# Side-chain replacements in a nanobody against a staphylococcal iron chaperone

We begin with a nanobody modelled against an iron chaperone from Staphylococcus, its binding loops lying across the target's strands and the loops beside them.

The target sequence: METFEDFLETIEKPEHREKFKNVIEKLLADYPELTLEIKWNQPMLLLKENGTFILGFSKAKPHFAVAPEKYTRDYFDEDIKKAGYQTTKMFMKIKWTEEVNYDLLHRMIDKNIEDKKDTTKFWREK

The starting nanobody: ELQLVESGGGLVQAGGSLTVSCAASGFDFDDSILHWSRQAPGKERELVATILLDGYTWYADTVKGRFTISRDNAKNTLYLQMNSLKPEDTAMYYCARFDFFSVRYDYWGQGTQVTVSG

Predicted structure:
Amino acid sequence: METFEDFLETIEKPEHREKFKNVIEKLLADYPELTLEIKWNQPMLLLKENGTFILGFSKAKPHFAVAPEKYTRDYFDEDIKKAGYQTTKMFMKIKWTEEVNYDLLHRMIDKNIEDKKDTTKFWREK
Amino acid sequence: ELQLVESGGGLVQAGGSLTVSCAASGFDFDDSILHWSRQAPGKERELVATILLDGYTWYADTVKGRFTISRDNAKNTLYLQMNSLKPEDTAMYYCARFDFFSVRYDYWGQGTQVTVSG
């Protein structure tokens, strides 16, 4: 798939599709330094300055998944739990029926931008 | 330790069928986005098929309708069923986990060779 619209079409329910679209559009509006790309068939927010990965997304039937890289996911683990979201080693899962905590998303993005502003790598190094 | 081990490659006649497998360990297989890539001699690696968290499948145009990606979460195994094989499908086939993990990956298995004669 080549475009964000292609990814949106893989989301079966129109209300889920609209919710996901609105999340991405709001984050792009809040962060003009980020760009949206489809890599390995997943939407990703990359830092314009150096092309590094900042935040990735996927979807499942009951939720969408947010991938801030393992380091950042672990850094915010308690905050994710306090927000009421389920987690895995790589993902924060936001049910389609749950409110989106933009403060938490912004803090993840802010941390990744700060930590990665001078990198030459797409992914975090250890 | 994270491992991906491809198997099931071999020599097959054009028009034939073959299934390659990828045994995975050391990570949460159920919570992973997985794909098959291939590399023919003298060519760049190309993405062949992807399976998303919800089971949605994507295929490159060159294989669409002929190849099927699937996963068995109980066995931690990824599959690629290849039908109507063509000589241009000859390549080393690699499974990979989608790269949301940071750090030191052996996410490429050693690959499994598929050779289509005819």

Numbering runs sequentially along each chain and follows no antibody scheme. In the nanobody's CDR1, D31 forms a salt bridge with target K93. CDR2 reaches target M1, T10, N41 and K59, while CDR3 sets F98 and F100 against a largely hydrophobic surface around target M44. All structures and binding effects here are computed estimates that experiments would have to confirm. Each round changes the best design so far, which we call the reference, and is judged against it.

Round 1. We make T50I in CDR2, and predicted binding is weaker. T50 rests against target N41 and forms a hydrogen bond with it. Isoleucine has no hydroxyl to offer that amide, which may be why the variant cannot be placed reliably on the target.

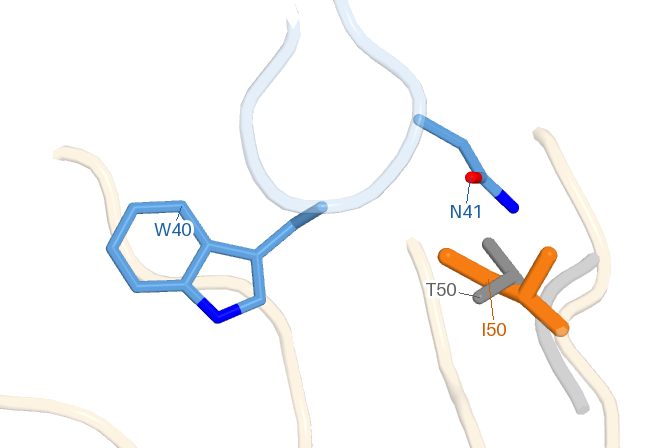
T50I beside target W40 and N41, with the old side chain in gray, the new one in orange and target residues in blue. These views use one predicted model apiece and draw its polar contacts as dashes; only those that persist from model to model count as bonds in the text.

Round 2. With V103N in CDR3, predicted affinity is lower. The valine has no lasting contact with the target, and the variant's position is uncertain, so the contacts do not explain this loss.

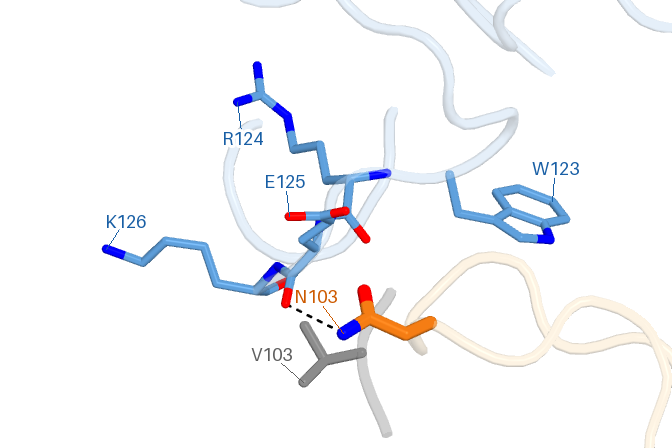
V103N with target W123, R124, E125 and K126.

Round 3. Next comes W58S in CDR2, and the modelled interface deteriorates. The tryptophan lies against target M1 and N41, whereas the serine variant has no clear binding arrangement. Serine is probably too small and polar to cover that patch.

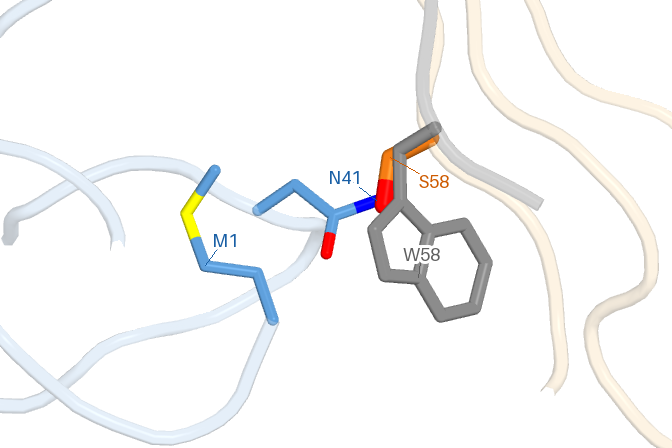
W58S near target M1 and N41.

Round 4. Returning to CDR3 with V103Y gives weaker predicted binding. Again there is no steady valine contact to lose and no dependable model of the new complex. Since an amide and a large ring both fare worse, valine may help shape the loop.

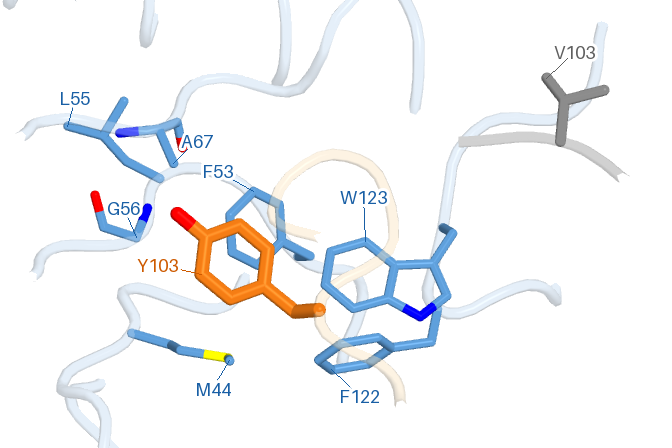
V103Y laid onto the reference pose, with target M44, F53, F122 and W123.

Round 5. For I33Q in CDR1, predicted affinity is lower. I33 sits against target Q42, and with glutamine the docking becomes uncertain. Even beside a polar partner, a compact nonpolar side chain appears to fit better than a flexible amide.

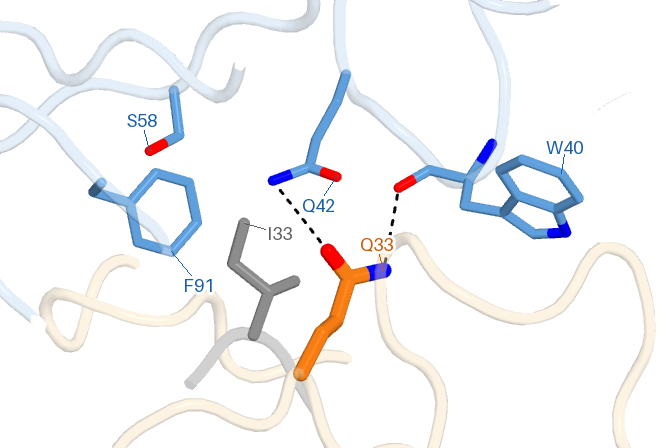
I33Q among target W40, Q42, S58 and F91.

Round 6. F101Y in CDR3 leaves predicted binding about the same. Both rings touch target K70, but tyrosine exchanges target M90 for K89. That looks like an even trade, and we keep phenylalanine.

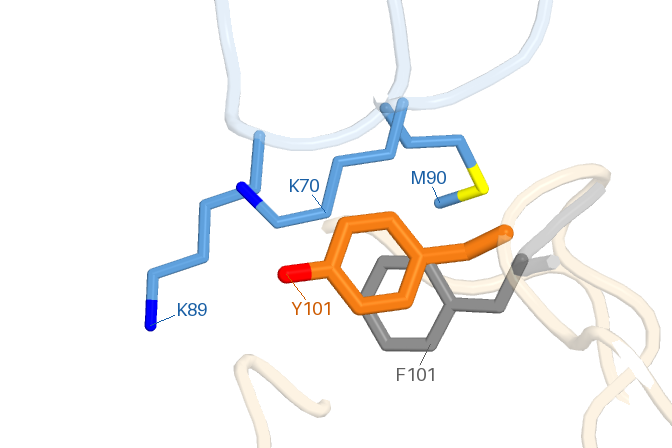
F101Y alongside target K70, K89 and M90.

Round 7. With Y56V in CDR2, the modelled interface deteriorates. The tyrosine leans on T10 in a target helix, and valine may be too short to reach it, though the variant's placement is too doubtful to tell. Our reference is still the starting design.

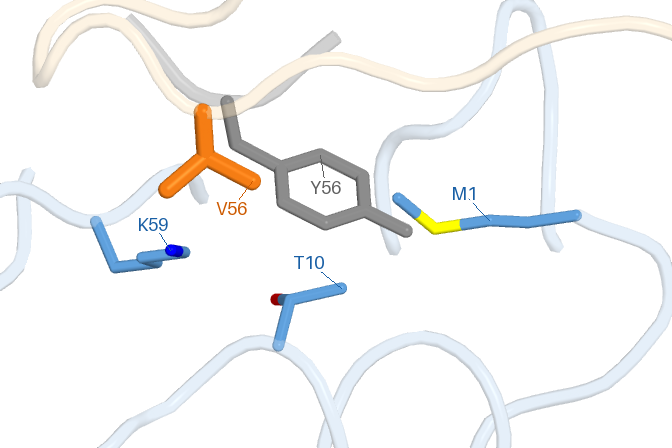
Y56V with target M1, T10 and K59.

Round 8. We make W58F and S102R together, and predicted binding is stronger. F58 keeps the contacts with target M1 and N41 and adds T10. In CDR3, S102 only brushes target R124, and R102 similarly grazes W123. Elsewhere, binder F98 loses contact with target Q42. We cannot credit either replacement alone, and both enter the new reference.

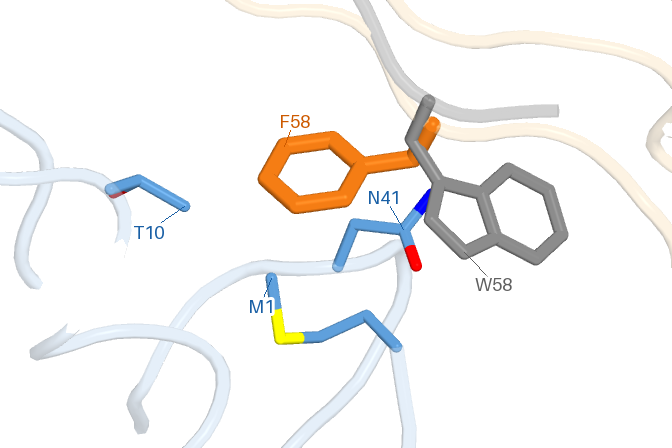
W58F beside target M1, T10 and N41.

Round 9. L52I in CDR2 makes predicted affinity much lower. L52 only skims target F7, Q42, S58 and K59, yet its isomer leaves the nanobody without a convincing fit. Such light contacts hardly explain so large a loss. Perhaps branching next to the backbone disturbs the loop.

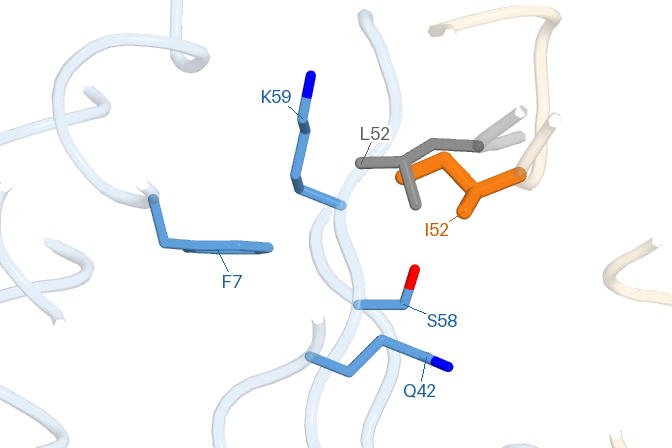
L52I among target F7, Q42, S58 and K59.

Round 10. D31Y in CDR1 makes predicted affinity much higher. The aspartate touches target T88 and pairs with K93. Tyrosine gives up that salt bridge, but forms a hydrogen bond to target H63 and nestles against H63, T88, F91 and K93. A ring with a polar tip seems well matched to this partly aromatic, partly polar patch. Meanwhile, binder F98 regains target Q42, and binder F101 loses target K70. We carry Y31 forward.

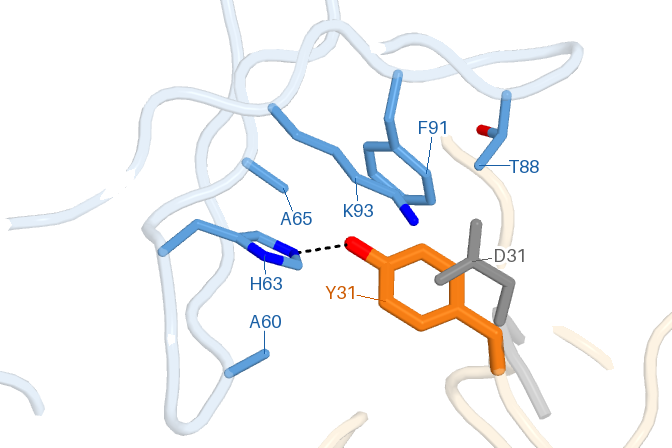
D31Y with target H63, T88, F91 and K93.

Round 11. When we make F98V in CDR3, predicted binding is weaker. Phenylalanine spans target W40, Q42, M44 and W123, while valine reaches only W40. Binder F101 recovers target K70, but this apparently cannot make up for the surface left uncovered. F98 stays.

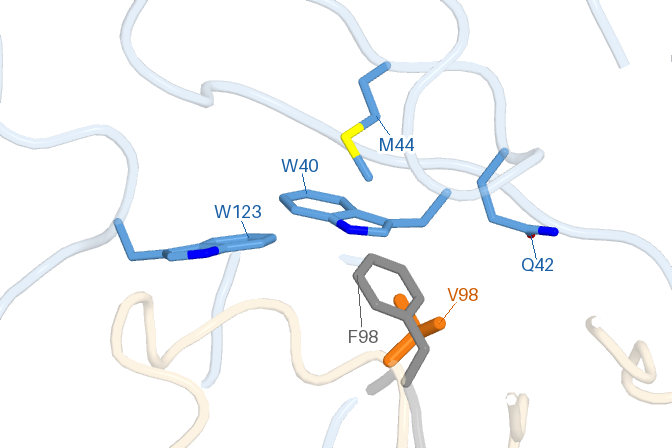
F98V among target W40, Q42, M44 and W123.

Round 12. With F58I, the modelled interface improves. Isoleucine holds on to target M1 and N41 and lets go of T10, while binder Y105 now settles against target W40. Together with the serine result, this suggests that position 58 needs hydrophobic bulk but can do without a ring. I58 joins the reference.

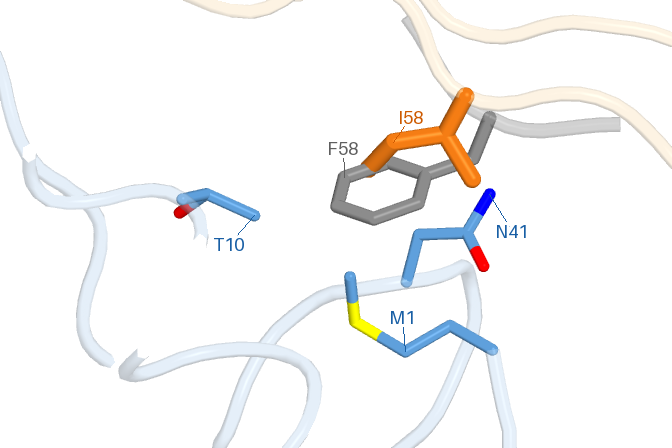
F58I beside target M1, T10 and N41.

Round 13. We pair L52Y with D54F in CDR2, and predicted binding is far weaker. In the reference, L52 lightly touches target F7, T10, Q42 and K59, while D54 lies against K59 and A60 and forms a salt bridge with that lysine. The variant yields no trustworthy complex. Lost charge pairing, crowding by the rings, or both could be responsible.

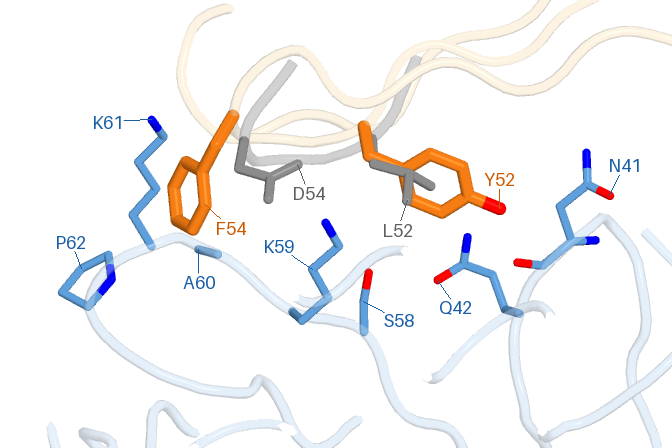
L52Y and D54F laid onto the reference pose, with target Q42, S58, K59 and A60.

Round 14. After Y105F in CDR3, predicted affinity is essentially unchanged. Tyrosine both touches target W40 and forms a hydrogen bond with it, while phenylalanine keeps only the packing. The hydroxyl therefore seems to add little, and the reference retains Y105.

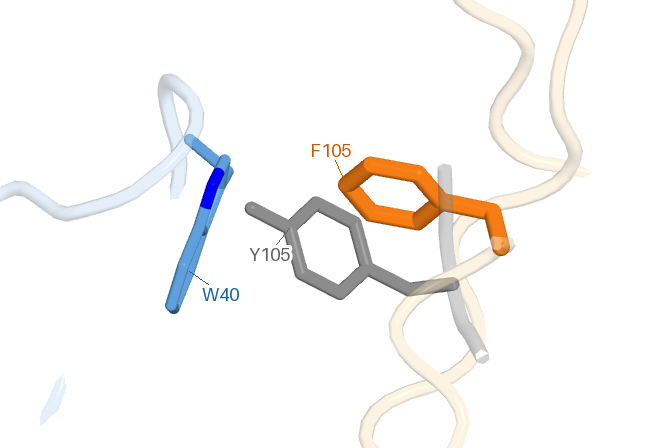
Y105F next to target W40.

Round 15. We combine L53Q and F101M, and the modelled interface deteriorates sharply. L53 rests on target K59 and F101 on target M90, but the variant's contacts cannot be assigned with confidence. Glutamine adds polarity and methionine swaps a flat ring for a flexible chain. Either could loosen the packing, and this round cannot separate them.

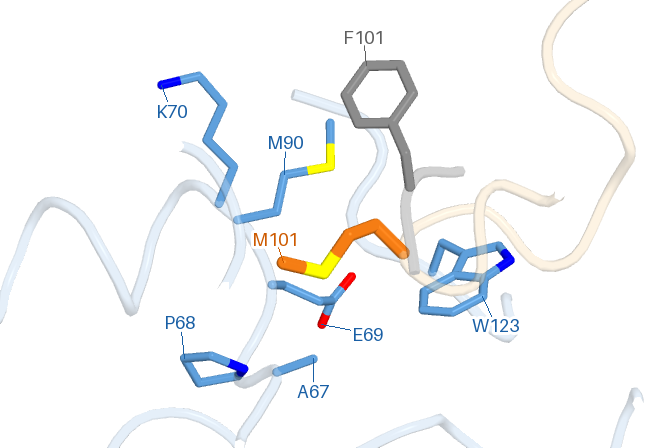
F101M near target E69, K70, M90 and W123.

Round 16. Y31D restores the starting residue, and predicted binding is much weaker. Aspartate recovers the salt bridge to target K93 and forms a hydrogen bond to T88, but loses H63 and F91. Binder L53 also comes away from target K59. This mirrors round 10 and suggests that the ring's broad contact outweighs the charge pair.

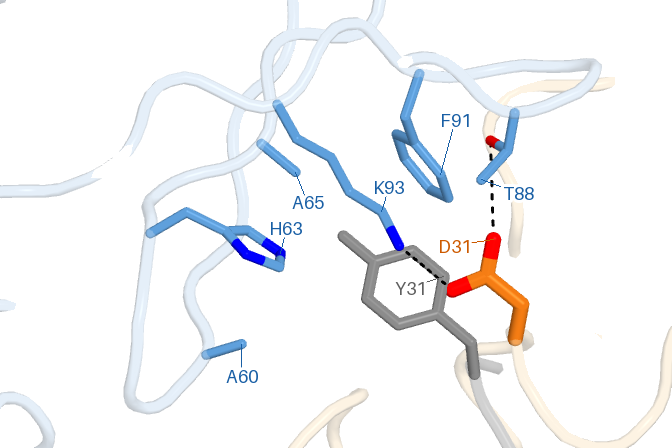
Y31D with target H63, T88, F91 and K93.

Round 17. With Y31D and Y105L together, predicted affinity is lower. D31 engages target T88, F91 and K93 but not H63, and L105 has no steady contact where tyrosine met target W40. Elsewhere, binder L52 and Y56 gain target K59, binder L53 shifts from K59 to F91, and binder R102 loses target W123. These rearrangements may be why the drop is smaller than for Y31D alone, though the contacts do not settle it. Neither replacement is kept.

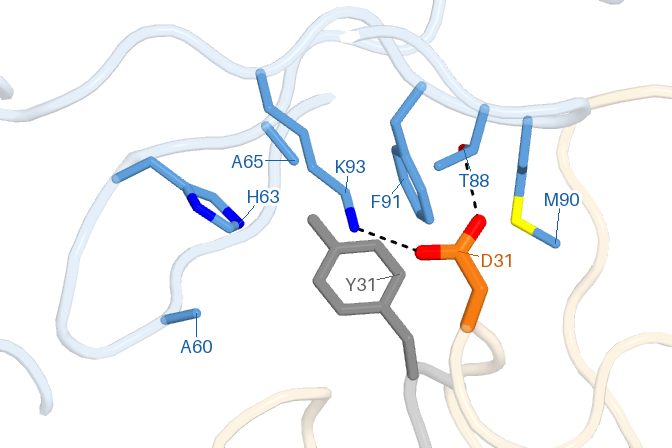
Y31D among target H63, T88, M90, F91 and K93.

The best design overall is the reference from round 12. It carries D31Y, W58I and S102R, its complex is modelled with confidence, and its predicted binding is much stronger than that of the start.

Its sequence: ELQLVESGGGLVQAGGSLTVSCAASGFDFDYSILHWSRQAPGKERELVATILLDGYTIYADTVKGRFTISRDNAKNTLYLQMNSLKPEDTAMYYCARFDFFRVRYDYWGQGTQVTVSG

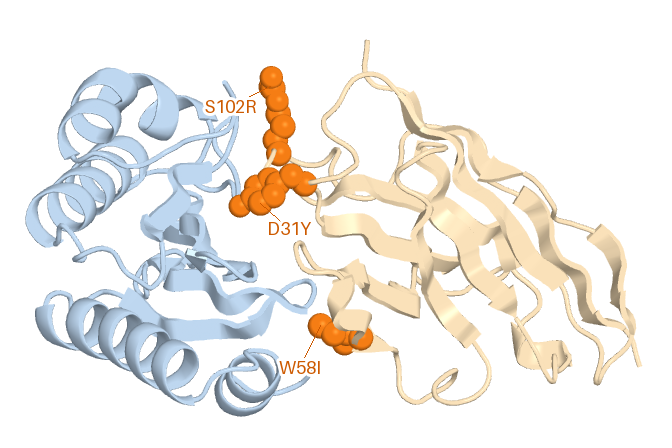
The whole final complex, with the target in pale blue, the binder in pale orange and the side chains that differ from the start as orange spheres.

So what does this target want from a binder? The predictions most clearly favor tyrosine at position 31, covering target H63, T88, F91 and K93. They also favor an aromatic CDR3, with F98 reaching from target W40 to W123 and either phenylalanine or tyrosine at 101 and 105. Binder F100 lies against a broad patch that includes target M44, F53 and F91, although no round tests it. Binder R102 ends up touching target W123 and forming a hydrogen bond to the backbone of E125, but its own contribution is never isolated.

Around that core, the predictions favor isoleucine at 33 and 58, threonine at 50 for its hydrogen bond to target N41, leucine at 52, tyrosine at 56 and valine at 103. Binder L53 and D54 also seem worth keeping beside target K59, on the evidence of paired replacements only. The changes to avoid, as modelled, are a return to aspartate at 31, trimming the rings at 56 or 98 to valine, putting polar side chains at 33 or 58, and disturbing position 52, where even an isomer of leucine carries a large predicted cost.